Side-chain swaps in an antibody against a DUF4219 protein

The target is a DUF4219 domain-containing protein from asterids.

Target sequence: MFSKEDYDDWKICMQAHLAALDDEMWVVITEGPLKIMKSNQAFAISNGEPQFLEKSRHEYTSEDKKKANLDNVARDILYKTLDKDKNMFSKIKTCATAKDIWEKLTQICEGSDETKECWGSGSARRRGSGRT

Starting antibody Fv: VH: QVQLQQSGAELVKPGASVKISCKASGVSFTSSIFNWVKQRPGKGLEWIGQIDPYDGYTNYNGKFKGKATLTADKSSSTAYMQLSSLSSEDSAVYFCARATKYWPLFALDYWGQGTSVTVSS VL: DIQMTQTTSSLSASLGDRVTISCRASQDVRKYLNWYQQKPDGTVKLLIYYASRLRSGVPSRFSGSGSGTDYSLTISNLEQEDIATYFCQQLFSALSTFGGGTKLEIK

The two are predicted to dock like this:
Amino acid sequence: MFSKEDYDDWKICMQAHLAALDDEMWVVITEGPLKIMKSNQAFAISNGEPQFLEKSRHEYTSEDKKKANLDNVARDILYKTLDKDKNMFSKIKTCATAKDIWEKLTQICEGSDETKECWGSGSARRRGSGRT
Amino acid sequence: QVQLQQSGAELVKPGASVKISCKASGVSFTSSIFNWVKQRPGKGLEWIGQIDPYDGYTNYNGKFKGKATLTADKSSSTAYMQLSSLSSEDSAVYFCARATKYWPLFALDYWGQGTSVTVSS
Amino acid sequence: DIQMTQTTSSLSASLGDRVTISCRASQDVRKYLNWYQQKPDGTVKLLIYYASRLRSGVPSRFSGSGSGTDYSLTISNLEQEDIATYFCQQLFSALSTFGGGTKLEIK
């Protein structure tokens, strides 16, 4: 369980950590998993056709693979910082994306003036980097 | 950190050509679309065209076909724009800017500092 | 070509005001509509993408709205640093276009 101060500190540190991993991480957190796109080269593109098409997986570059995997990276990090709180983890373990996890945490911890679901008896939680 | 570093200011004579560079760092070059934008003094932004460095595919504003040529060098992570047959109307600041190929962020999320081109007799 | 129109070329307002800048497309751009800020020193940055999504690091007093052909940028609680020219841009078609810009000045 977070105290209010622990949640606020955790949120600041987690935002900074995730942003430092990749420039597109906050797009993943706010909008969901990235779709990897390519230019639409159809002759009729000037007739209102979409500028971009979804790239086939066999066309992925190594960078495309990293971007496509960012949601998994974010989920792993979020789960590892929360897995010691069985009550909180049970509420987020069914989320499909890092976006869903982040929105659920915000709902639980910031959803009302009186909510106590996030706040515990002041137990400290380890910060988001728990390995050497 | 992401940076688009453009080449320095150019003072050139009418009829000459100039080639402006835009070196990208901190971003995947081949997962980006590089756009070029013209701004004359006291005027708005005018889209010139874009290049996909993955395959070299280009789209141009028809106003700039024959004037601007866009190229990209994957090995140096540098996009280029060559402006040919320069006249006084080509005196402007020229920006490079990148768009990611990752939906939903179809926007020019990083901009170069601009390159001033002055055409004078 | 999809033309982007910002009918207000210049706007004057007081600190703390709420201002709204309009942008109209000549055809539906399906929310592929972005807003950029150009400071007096010439630097350009993205504020809003996909009509209403706030770019990370942009103050929450900026917001975007709209769909179809009609879009707007709203700045609440105007601050001195918001002196700039604001451009809309469609990136729906391969032939991207900008609006003419709206210069914002503080009284």
């Amino acid at each position: 369980m977070f105290s209010k101060e622990d949640y606020d500190d955790w949120k600041i540190c987690m935002q900074a950590h995730l942003a430092a991993l990749d420039d597109e991480m906050w797009v993943v957190i706010t909008e969901g998993p990235l779709k990897i796109m390519k230019s639409n080269q159809a002759f009729a593109i000037s007739n209102g056709e979409p500028q971009f098409l979804e790239k086939s997986r066999h066309e992925y570059t190594s960078e495309d693979k990293k971007k496509a995997n960012l949601d998994n990276v974010a989920r792993d990090i979020l789960y590892k910082t929360l897995d010691k709180d069985k009550n909180m983890f049970s509420k987020i373990k069914t989320c499909a994306t890092a976006k869903d996890i982040w929105e659920k945490l915000t709902q639980i911890c910031e959803g009302s003036d009186e909510t106590k679901e996030c706040w515990g008896s002041g137990s400290a939680r380890r910060r988001g980097s728990g390995r050497t | 950190q992401v940076q688009l570093q453009q080449s320095g200011a150019e003072l050139v004579k009418p009829g000459a050509s100039v080639k402006i560079s835009c070196k990208a760092s901190g971003v995947s070059f081949t997962s980006s679309i590089f756009n070029w934008v013209k701004q004359r003094p006291g005027k708005g932004l005018e889209w010139i065209g874009q290049i996909d460095p993955y395959d070299g595919y280009t789209n141009y504003n028809g106003k700039f076909k024959g004037k601007a040529t866009l190229t990209a060098d994957k090995s140096s992570s540098t996009a280029y724009m060559q402006l040919s047959s320069l006249s006084s109307e080509d005196s402007a600041v020229y920006f490079c800017a990148r768009a990611t190929k990752y939906w939903p962020l179809f926007a020019l999320d990083y901009w170069g500092q601009g390159t001033s081109v002055t055409v004078s007799s | 070509d999809i033309q982007m129109t910002q009918t207000t070329s210049s706007l004057s307002a007081s600190l703390g005001d709420r201002v709204t800048i309009s942008c109209r497309a000549s055809q539906d751009v399906r929310k592929y509509l972005n807003w950029y800020q150009q400071k007096p020193d010439g630097t350009v940055k993205l504020l809003i993408y996909y009509a209403s999504r706030l770019r990370s690091g942009v103050p929450s007093r900026f917001s975007g709205s709209g769909s179809g052909t009609d879009y707007s940028l709203t700045i609440s609680n105007l601050e001195q640093e918001d002196i700039a020219t604001y451009f809309c841009q469609q990136l729906f078609s391969a032939l991207s276009t900008f609006g003419g810009g709206t210069k914002l000045e503080i009284k």

Every structure and binding outcome here is a computed prediction, not a measurement.

The starting design is the first reference, with each chain numbered sequentially. The first variant puts leucine in place of heavy Phe106, a CDR-H3 residue resting against target Met37 and Phe52. With this swap, predicted affinity rises sharply. Heavy Leu106 still meets target Phe52, while heavy Gln50 and the backbone of light Leu91 gain hydrogen bonds to target Gln51. A smaller hydrophobic side chain may let its neighbors settle closer. This variant becomes the reference.

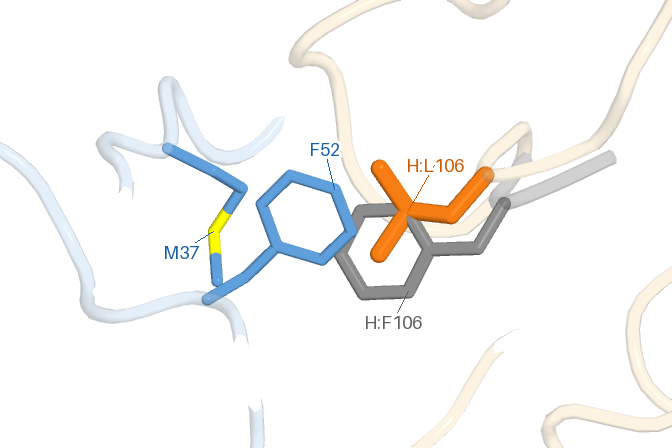
Leucine (orange) in place of heavy Phe106 (gray), with target Met37 and Phe52 (blue). In every panel, a dashed line is a polar contact in that particular model; a bond that most other predictions lack is treated as absent in the text.

Next come glutamine in place of heavy Tyr102, which lies against target Leu34, Ile36 and Lys67, and threonine in place of light Leu91, the CDR-L3 partner of target Gln51. In terms of predicted binding, the pair is a large step backward from the reference. Heavy Gln102 keeps only target Leu34, and light Thr91 merely grazes target Gln51. These losses probably outweigh a new salt bridge from heavy Arg98 to target Asp23.

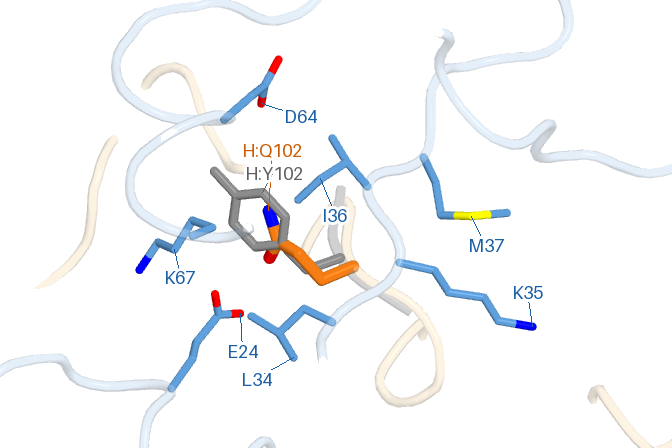
Glutamine in place of heavy Tyr102, with target residues including Leu34, Ile36 and Lys67.

The third variant has glutamine in place of heavy Arg98, phenylalanine in place of heavy Tyr110 and valine in place of light Leu91. The old residues respectively form a salt bridge with target Glu24, brush target Asp23 and hydrogen-bond to target Gln51. As a result of these swaps, modeled affinity decreases greatly. Neither heavy position keeps a steady contact, and the light-chain bond disappears. Removing a positive partner for the glutamate is one plausible cost.

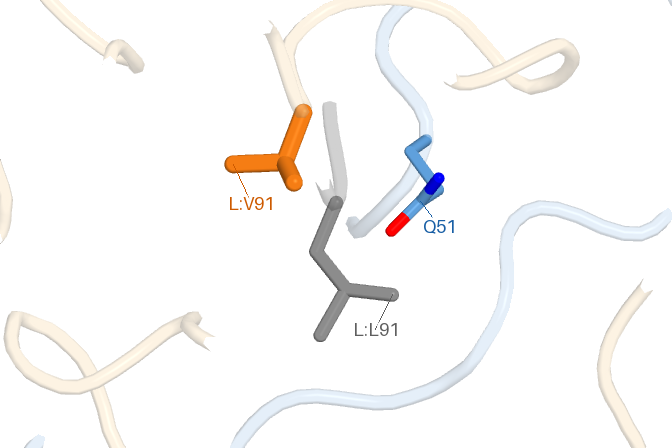
Valine in place of light Leu91, with target Gln51.

Histidine in place of heavy Gln50, which hydrogen-bonds to target Gln51, is paired with aspartate in place of heavy Tyr102, beside target Leu34, Ile36 and Lys67. Predicted affinity after these swaps is much reduced. No reliable binding arrangement emerges, so the new contacts are unknown. On general chemistry, a short, charged aspartate is a poor substitute for a ring covering hydrophobic side chains.

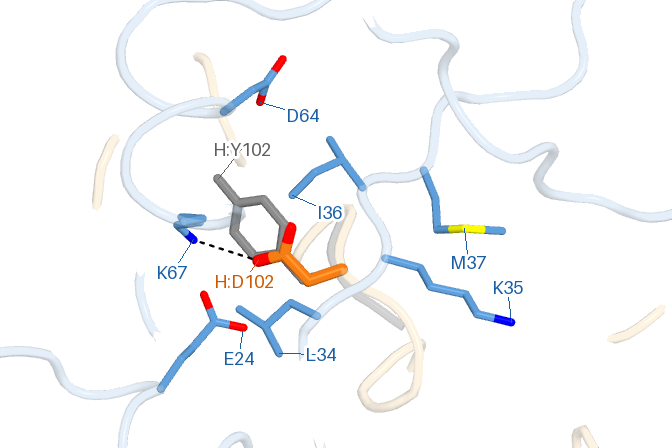
Aspartate in place of heavy Tyr102, with target residues including Glu24, Leu34 and Ile36.

Another variant puts asparagine in place of that same heavy Tyr102, and histidine in place of heavy Asp109, whose negative charge sits near target Glu24. The swaps seem to diminish computed affinity severely, and the complex cannot be modeled with confidence. Any relief from charge repulsion may be too little to repay the loss of the tyrosine's broad surface.

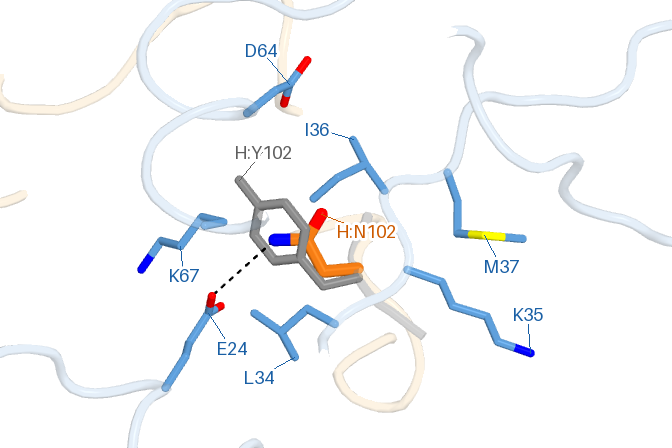
Asparagine in place of heavy Tyr102, with target residues including Leu34, Ile36 and Lys67.

Three loops now change together, with threonine in place of heavy Tyr54, tyrosine in place of heavy Leu106 and asparagine in place of light Arg53. The old heavy residues touch target Thr61 and Phe52 respectively, and the arginine forms a salt bridge with target Glu31. With these swaps, predicted affinity falls steeply. The antibody's placement is uncertain, but renewed bulk at heavy position 106 and the loss of a charge pair are both reasonable suspects.

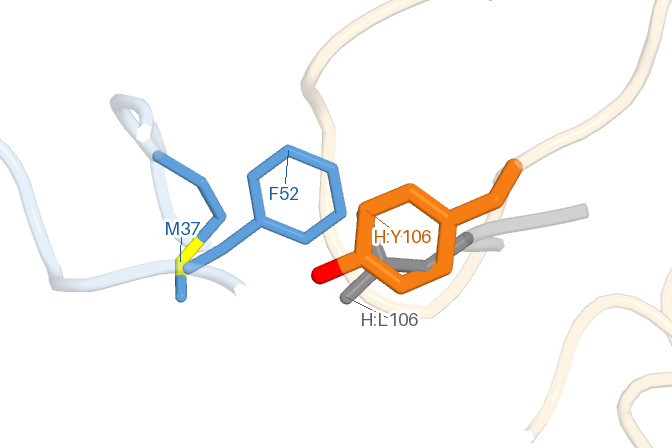
Tyrosine in place of heavy Leu106, with target Met37 and Phe52.

The next variant carries only tryptophan in place of heavy Asn59, a CDR-H2 residue with no lasting target contact. For modeled binding, this is a major setback. The tryptophan just reaches target Ala44, while contacts vanish between heavy Ile33 and target Phe52, heavy Asp55 and target Gln41, and light Ala94 and target Ile45. The large ring probably disturbs the surrounding fit while offering little of its own.

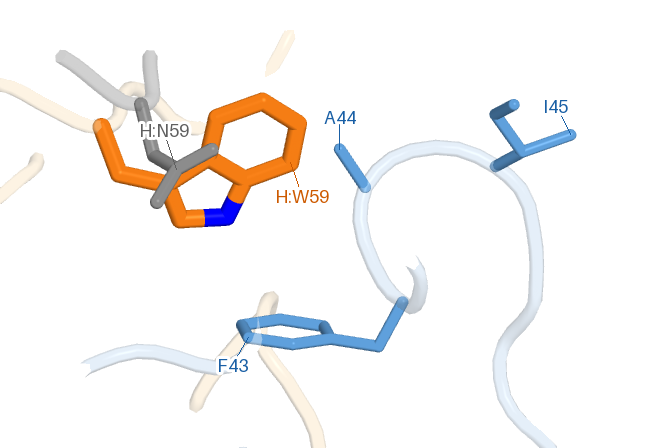
Tryptophan in place of heavy Asn59, with target Phe43, Ala44 and Ile45.

Glutamate in place of heavy Tyr54, the CDR-H2 neighbor of target Thr61, comes with phenylalanine in place of heavy Trp103, which lies on target Lys35 and Met37 and shares a backbone hydrogen bond with that lysine. As a result, expected affinity increases. Heavy Glu54 forms a salt bridge with target Lys55, and heavy Phe103 preserves the tryptophan's contacts. The new charge pair may help, although neither swap is tested alone. Both enter the reference.

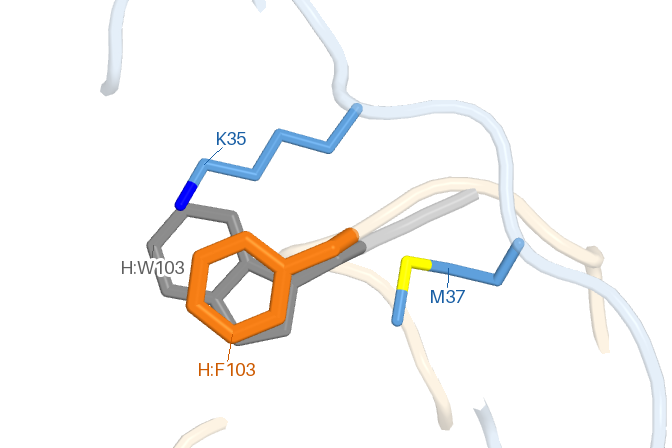
Phenylalanine in place of heavy Trp103, with target Lys35 and Met37.

The following variant has alanine in place of heavy Leu106, now touching both target Met37 and Phe52, and leucine in place of light Ser56, which skims target Trp26 from CDR-L2. Predicted affinity afterward is greatly reduced. Light Leu56 does settle against the tryptophan, but heavy Ala106 has no steady contact, and heavy Gln50 and light Leu91 lose their bonds to target Gln51. Alanine may be too small to support this region.

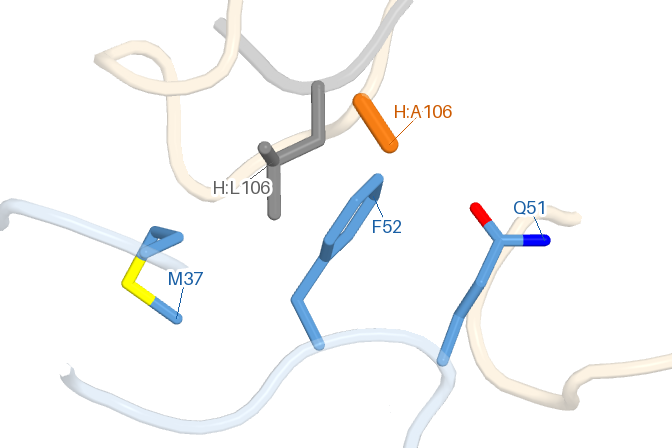
Alanine in place of heavy Leu106, with target Met37, Gln51 and Phe52.

Asparagine in place of heavy Tyr57 is combined with arginine in place of heavy Thr100 and aspartate in place of light Leu91. The tyrosine covers target Ser39 and Gln41, the threonine lightly meets target Glu24, and the leucine engages target Gln51 and Phe52. Together the swaps appear to weaken predicted binding markedly. Without a trustworthy model of the complex, lost packing cannot be told apart from the effects of two added charges.

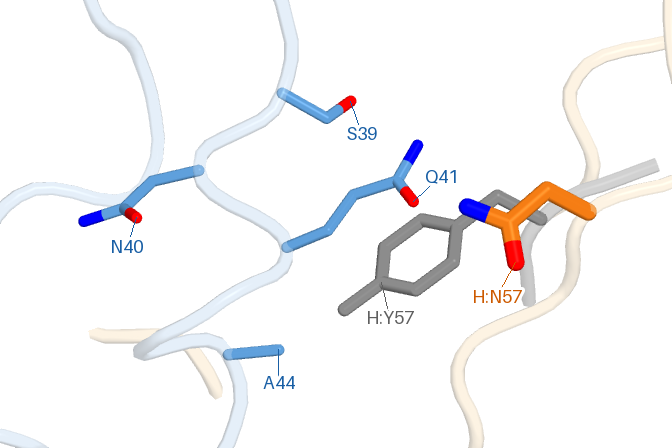
Asparagine in place of heavy Tyr57, overlaid on the earlier design's pose, with target Ser39, Asn40, Gln41 and Ala44.

Asparagine in place of heavy Tyr57 returns, alongside glutamate in place of heavy Ser31, which grazes target Glu63, and isoleucine in place of heavy Lys101, whose backbone bonds to that of target Met37. With these swaps, computed affinity falls a long way. The backbone bond survives, but heavy Asn57 loses hold of the target and heavy Glu54 loses its salt bridge. Heavy Glu31 sits near target Glu63 and Asp64, where like charges probably repel.

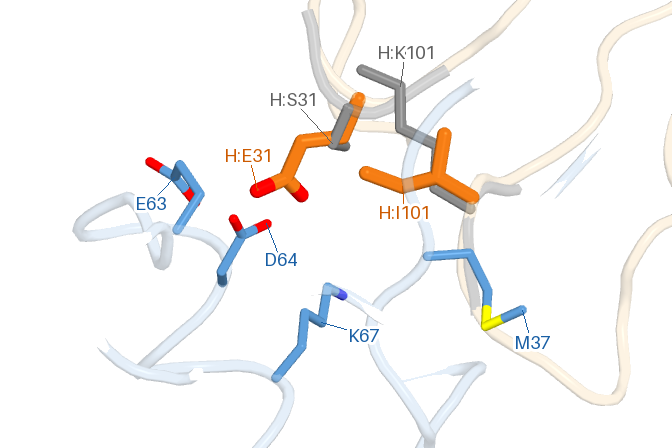
Isoleucine in place of heavy Lys101 and glutamate in place of heavy Ser31, with target Met37, Glu63, Asp64 and Lys67.

Next are glutamate in place of heavy Tyr57, over target Ser39 and Gln41, and leucine in place of heavy Phe103, over target Lys35 and Met37. In predicted binding, this variant lands far behind the reference. Its position on the target is unresolved. Both swaps remove aromatic rings, suggesting that a flat face matters at one or both sites.

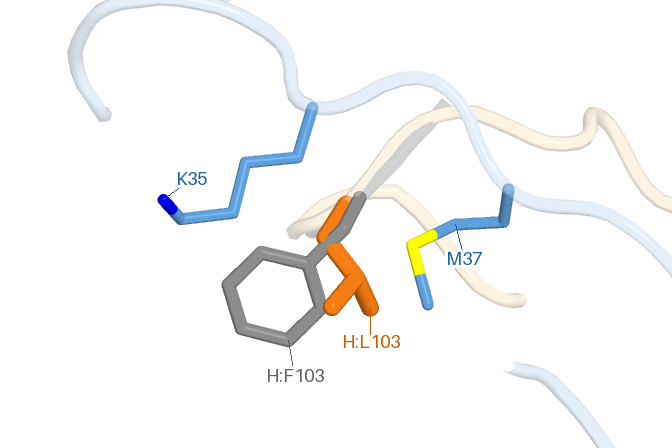
Leucine in place of heavy Phe103, with target Lys35 and Met37.

Aspartate in place of light Leu91 now appears alone. The leucine bonds to target Gln51 through its backbone and leans on target Phe52. As a result of the swap, modeled affinity decreases. Light Asp91 keeps the hydrogen bond but loses the phenylalanine contact. This suggests that the hydrophobic side chain contributes something beyond the backbone bond.

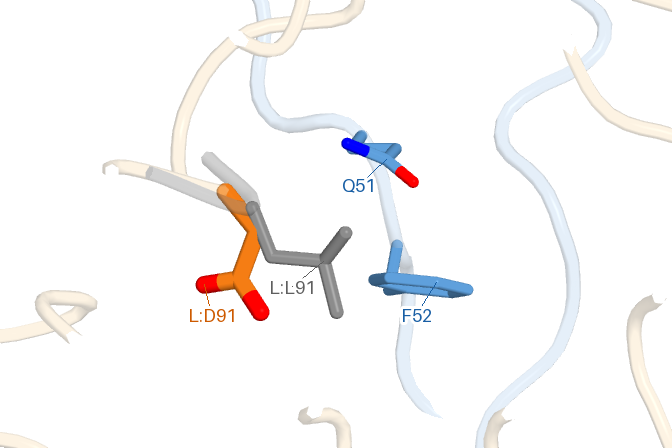
Aspartate in place of light Leu91, with target Gln51 and Phe52.

Within CDR-H3, arginine in place of heavy Pro104, which rests on target Glu31, joins phenylalanine in place of heavy Tyr110, at the edge of target Asp23. Expected affinity after these swaps is much lower, and no dependable arrangement shows why. Although arginine could in principle pair with the glutamate, proline restricts the backbone and may be holding the loop in shape.

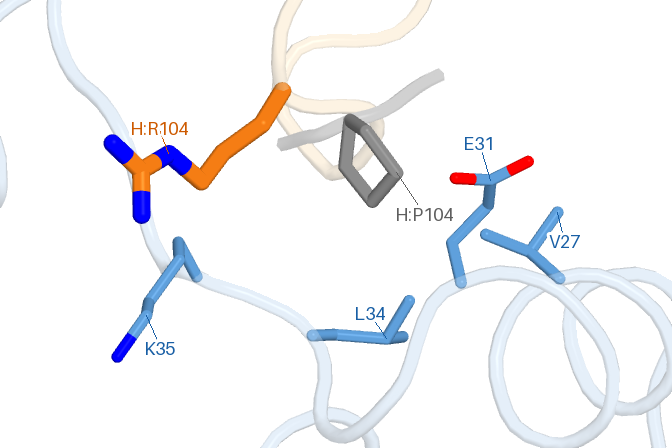
Arginine in place of heavy Pro104, with target Val27, Glu31, Leu34 and Lys35.

Another variant brings alanine in place of heavy Asp55, arginine in place of heavy Tyr102 and phenylalanine in place of light Tyr49. The aspartate hydrogen-bonds to target Gln41, and the heavy tyrosine covers target Leu34, Ile36 and Lys67. The light tyrosine, in the framework, brushes target Val27, Thr30 and Glu31. The combination seems to enhance predicted affinity.

Heavy Arg102 keeps the tyrosine's partners and adds a salt bridge with target Glu24, despite the like charge of target Lys67 nearby. Light Phe49 settles against target Glu31. Heavy Ala55 gives up the hydrogen bond, while heavy Asp52 gains one to target Ser39. Arginine's length may preserve packing that glutamine, asparagine and aspartate cannot, but the credit cannot be divided. All three swaps join the reference.

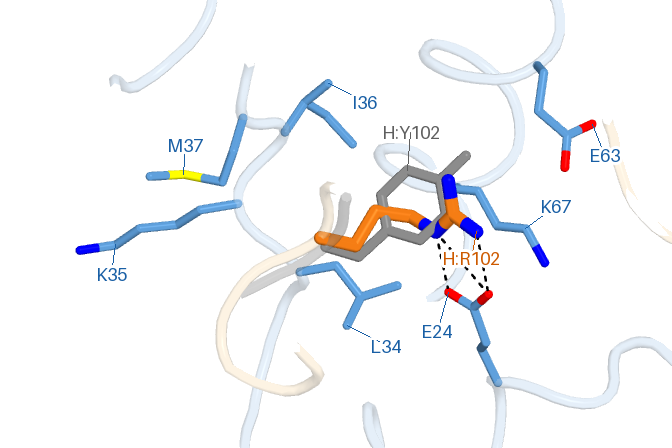
Arginine in place of heavy Tyr102, with target residues including Glu24, Leu34, Ile36 and Lys67.

Glutamine then goes in place of heavy Phe103, which lies along target Lys35 and Met37. With this swap, predicted affinity drops sharply. Heavy Gln103 retains both contacts and the backbone bond, so the local contacts do not explain the result. Elsewhere, heavy Arg98 loses its salt bridge and light Leu91 its hold on target Gln51 and Phe52, hinting that an aromatic ring steadies the wider interface. The reference stands.

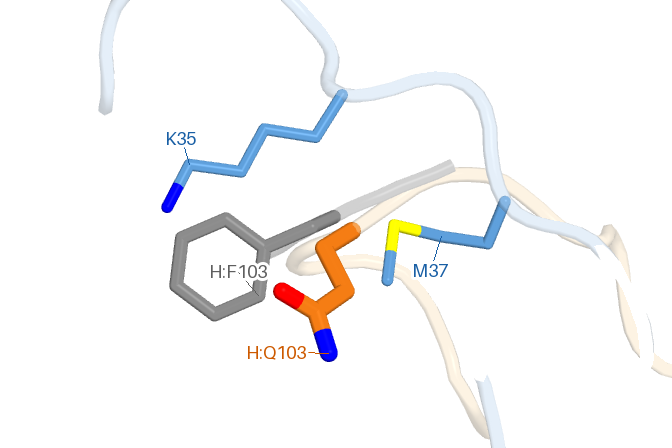
Glutamine in place of heavy Phe103, with target Lys35 and Met37.

The best design carries heavy Glu54, Ala55, Arg102, Phe103 and Leu106, plus light Phe49. Its interface is modeled with confidence, and it is predicted to bind far better than the start.

Final antibody Fv: VH: QVQLQQSGAELVKPGASVKISCKASGVSFTSSIFNWVKQRPGKGLEWIGQIDPEAGYTNYNGKFKGKATLTADKSSSTAYMQLSSLSSEDSAVYFCARATKRFPLLALDYWGQGTSVTVSS VL: DIQMTQTTSSLSASLGDRVTISCRASQDVRKYLNWYQQKPDGTVKLLIFYASRLRSGVPSRFSGSGSGTDYSLTISNLEQEDIATYFCQQLFSALSTFGGGTKLEIK

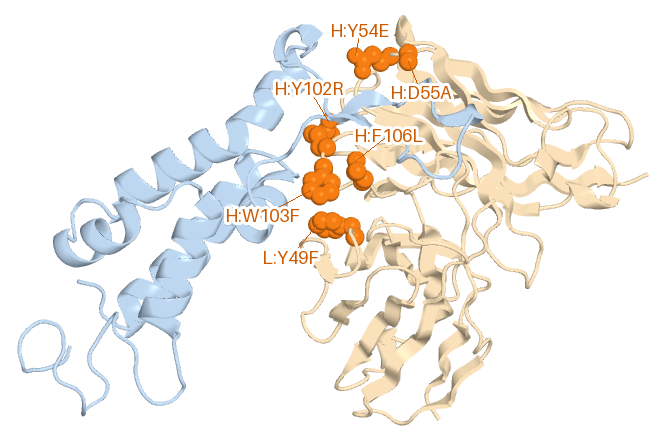
The whole final complex, with the target pale blue, the antibody pale orange and the side chains that differ from the start as orange spheres.

The predictions favor a binder whose CDR-H3 pairs backbone to backbone with target Lys35 and Met37, supported by well-sized side chains. That means an aromatic ring at heavy 103, a medium hydrophobic residue at heavy 106 against target Phe52, and enough reach at heavy 102 to cover target Leu34 and Ile36. Light Leu91 adds hydrophobic contact with target Phe52, while heavy Gln50 and the CDR-L3 backbone hold target Gln51.

Around this core, the favored design matches charges: heavy Arg98 and Arg102 face target Glu24, light Arg53 faces target Glu31, and heavy Glu54 faces target Lys55. These pairs, like heavy Tyr57 and Pro104, look worth keeping, though the evidence comes from combined swaps. The predictions discourage shorter polar residues at heavy 102, loss of the ring at heavy 103, tiny or aromatic residues at heavy 106, tryptophan at heavy 59, and acidic side chains at light 91 or beside target Glu63 and Asp64.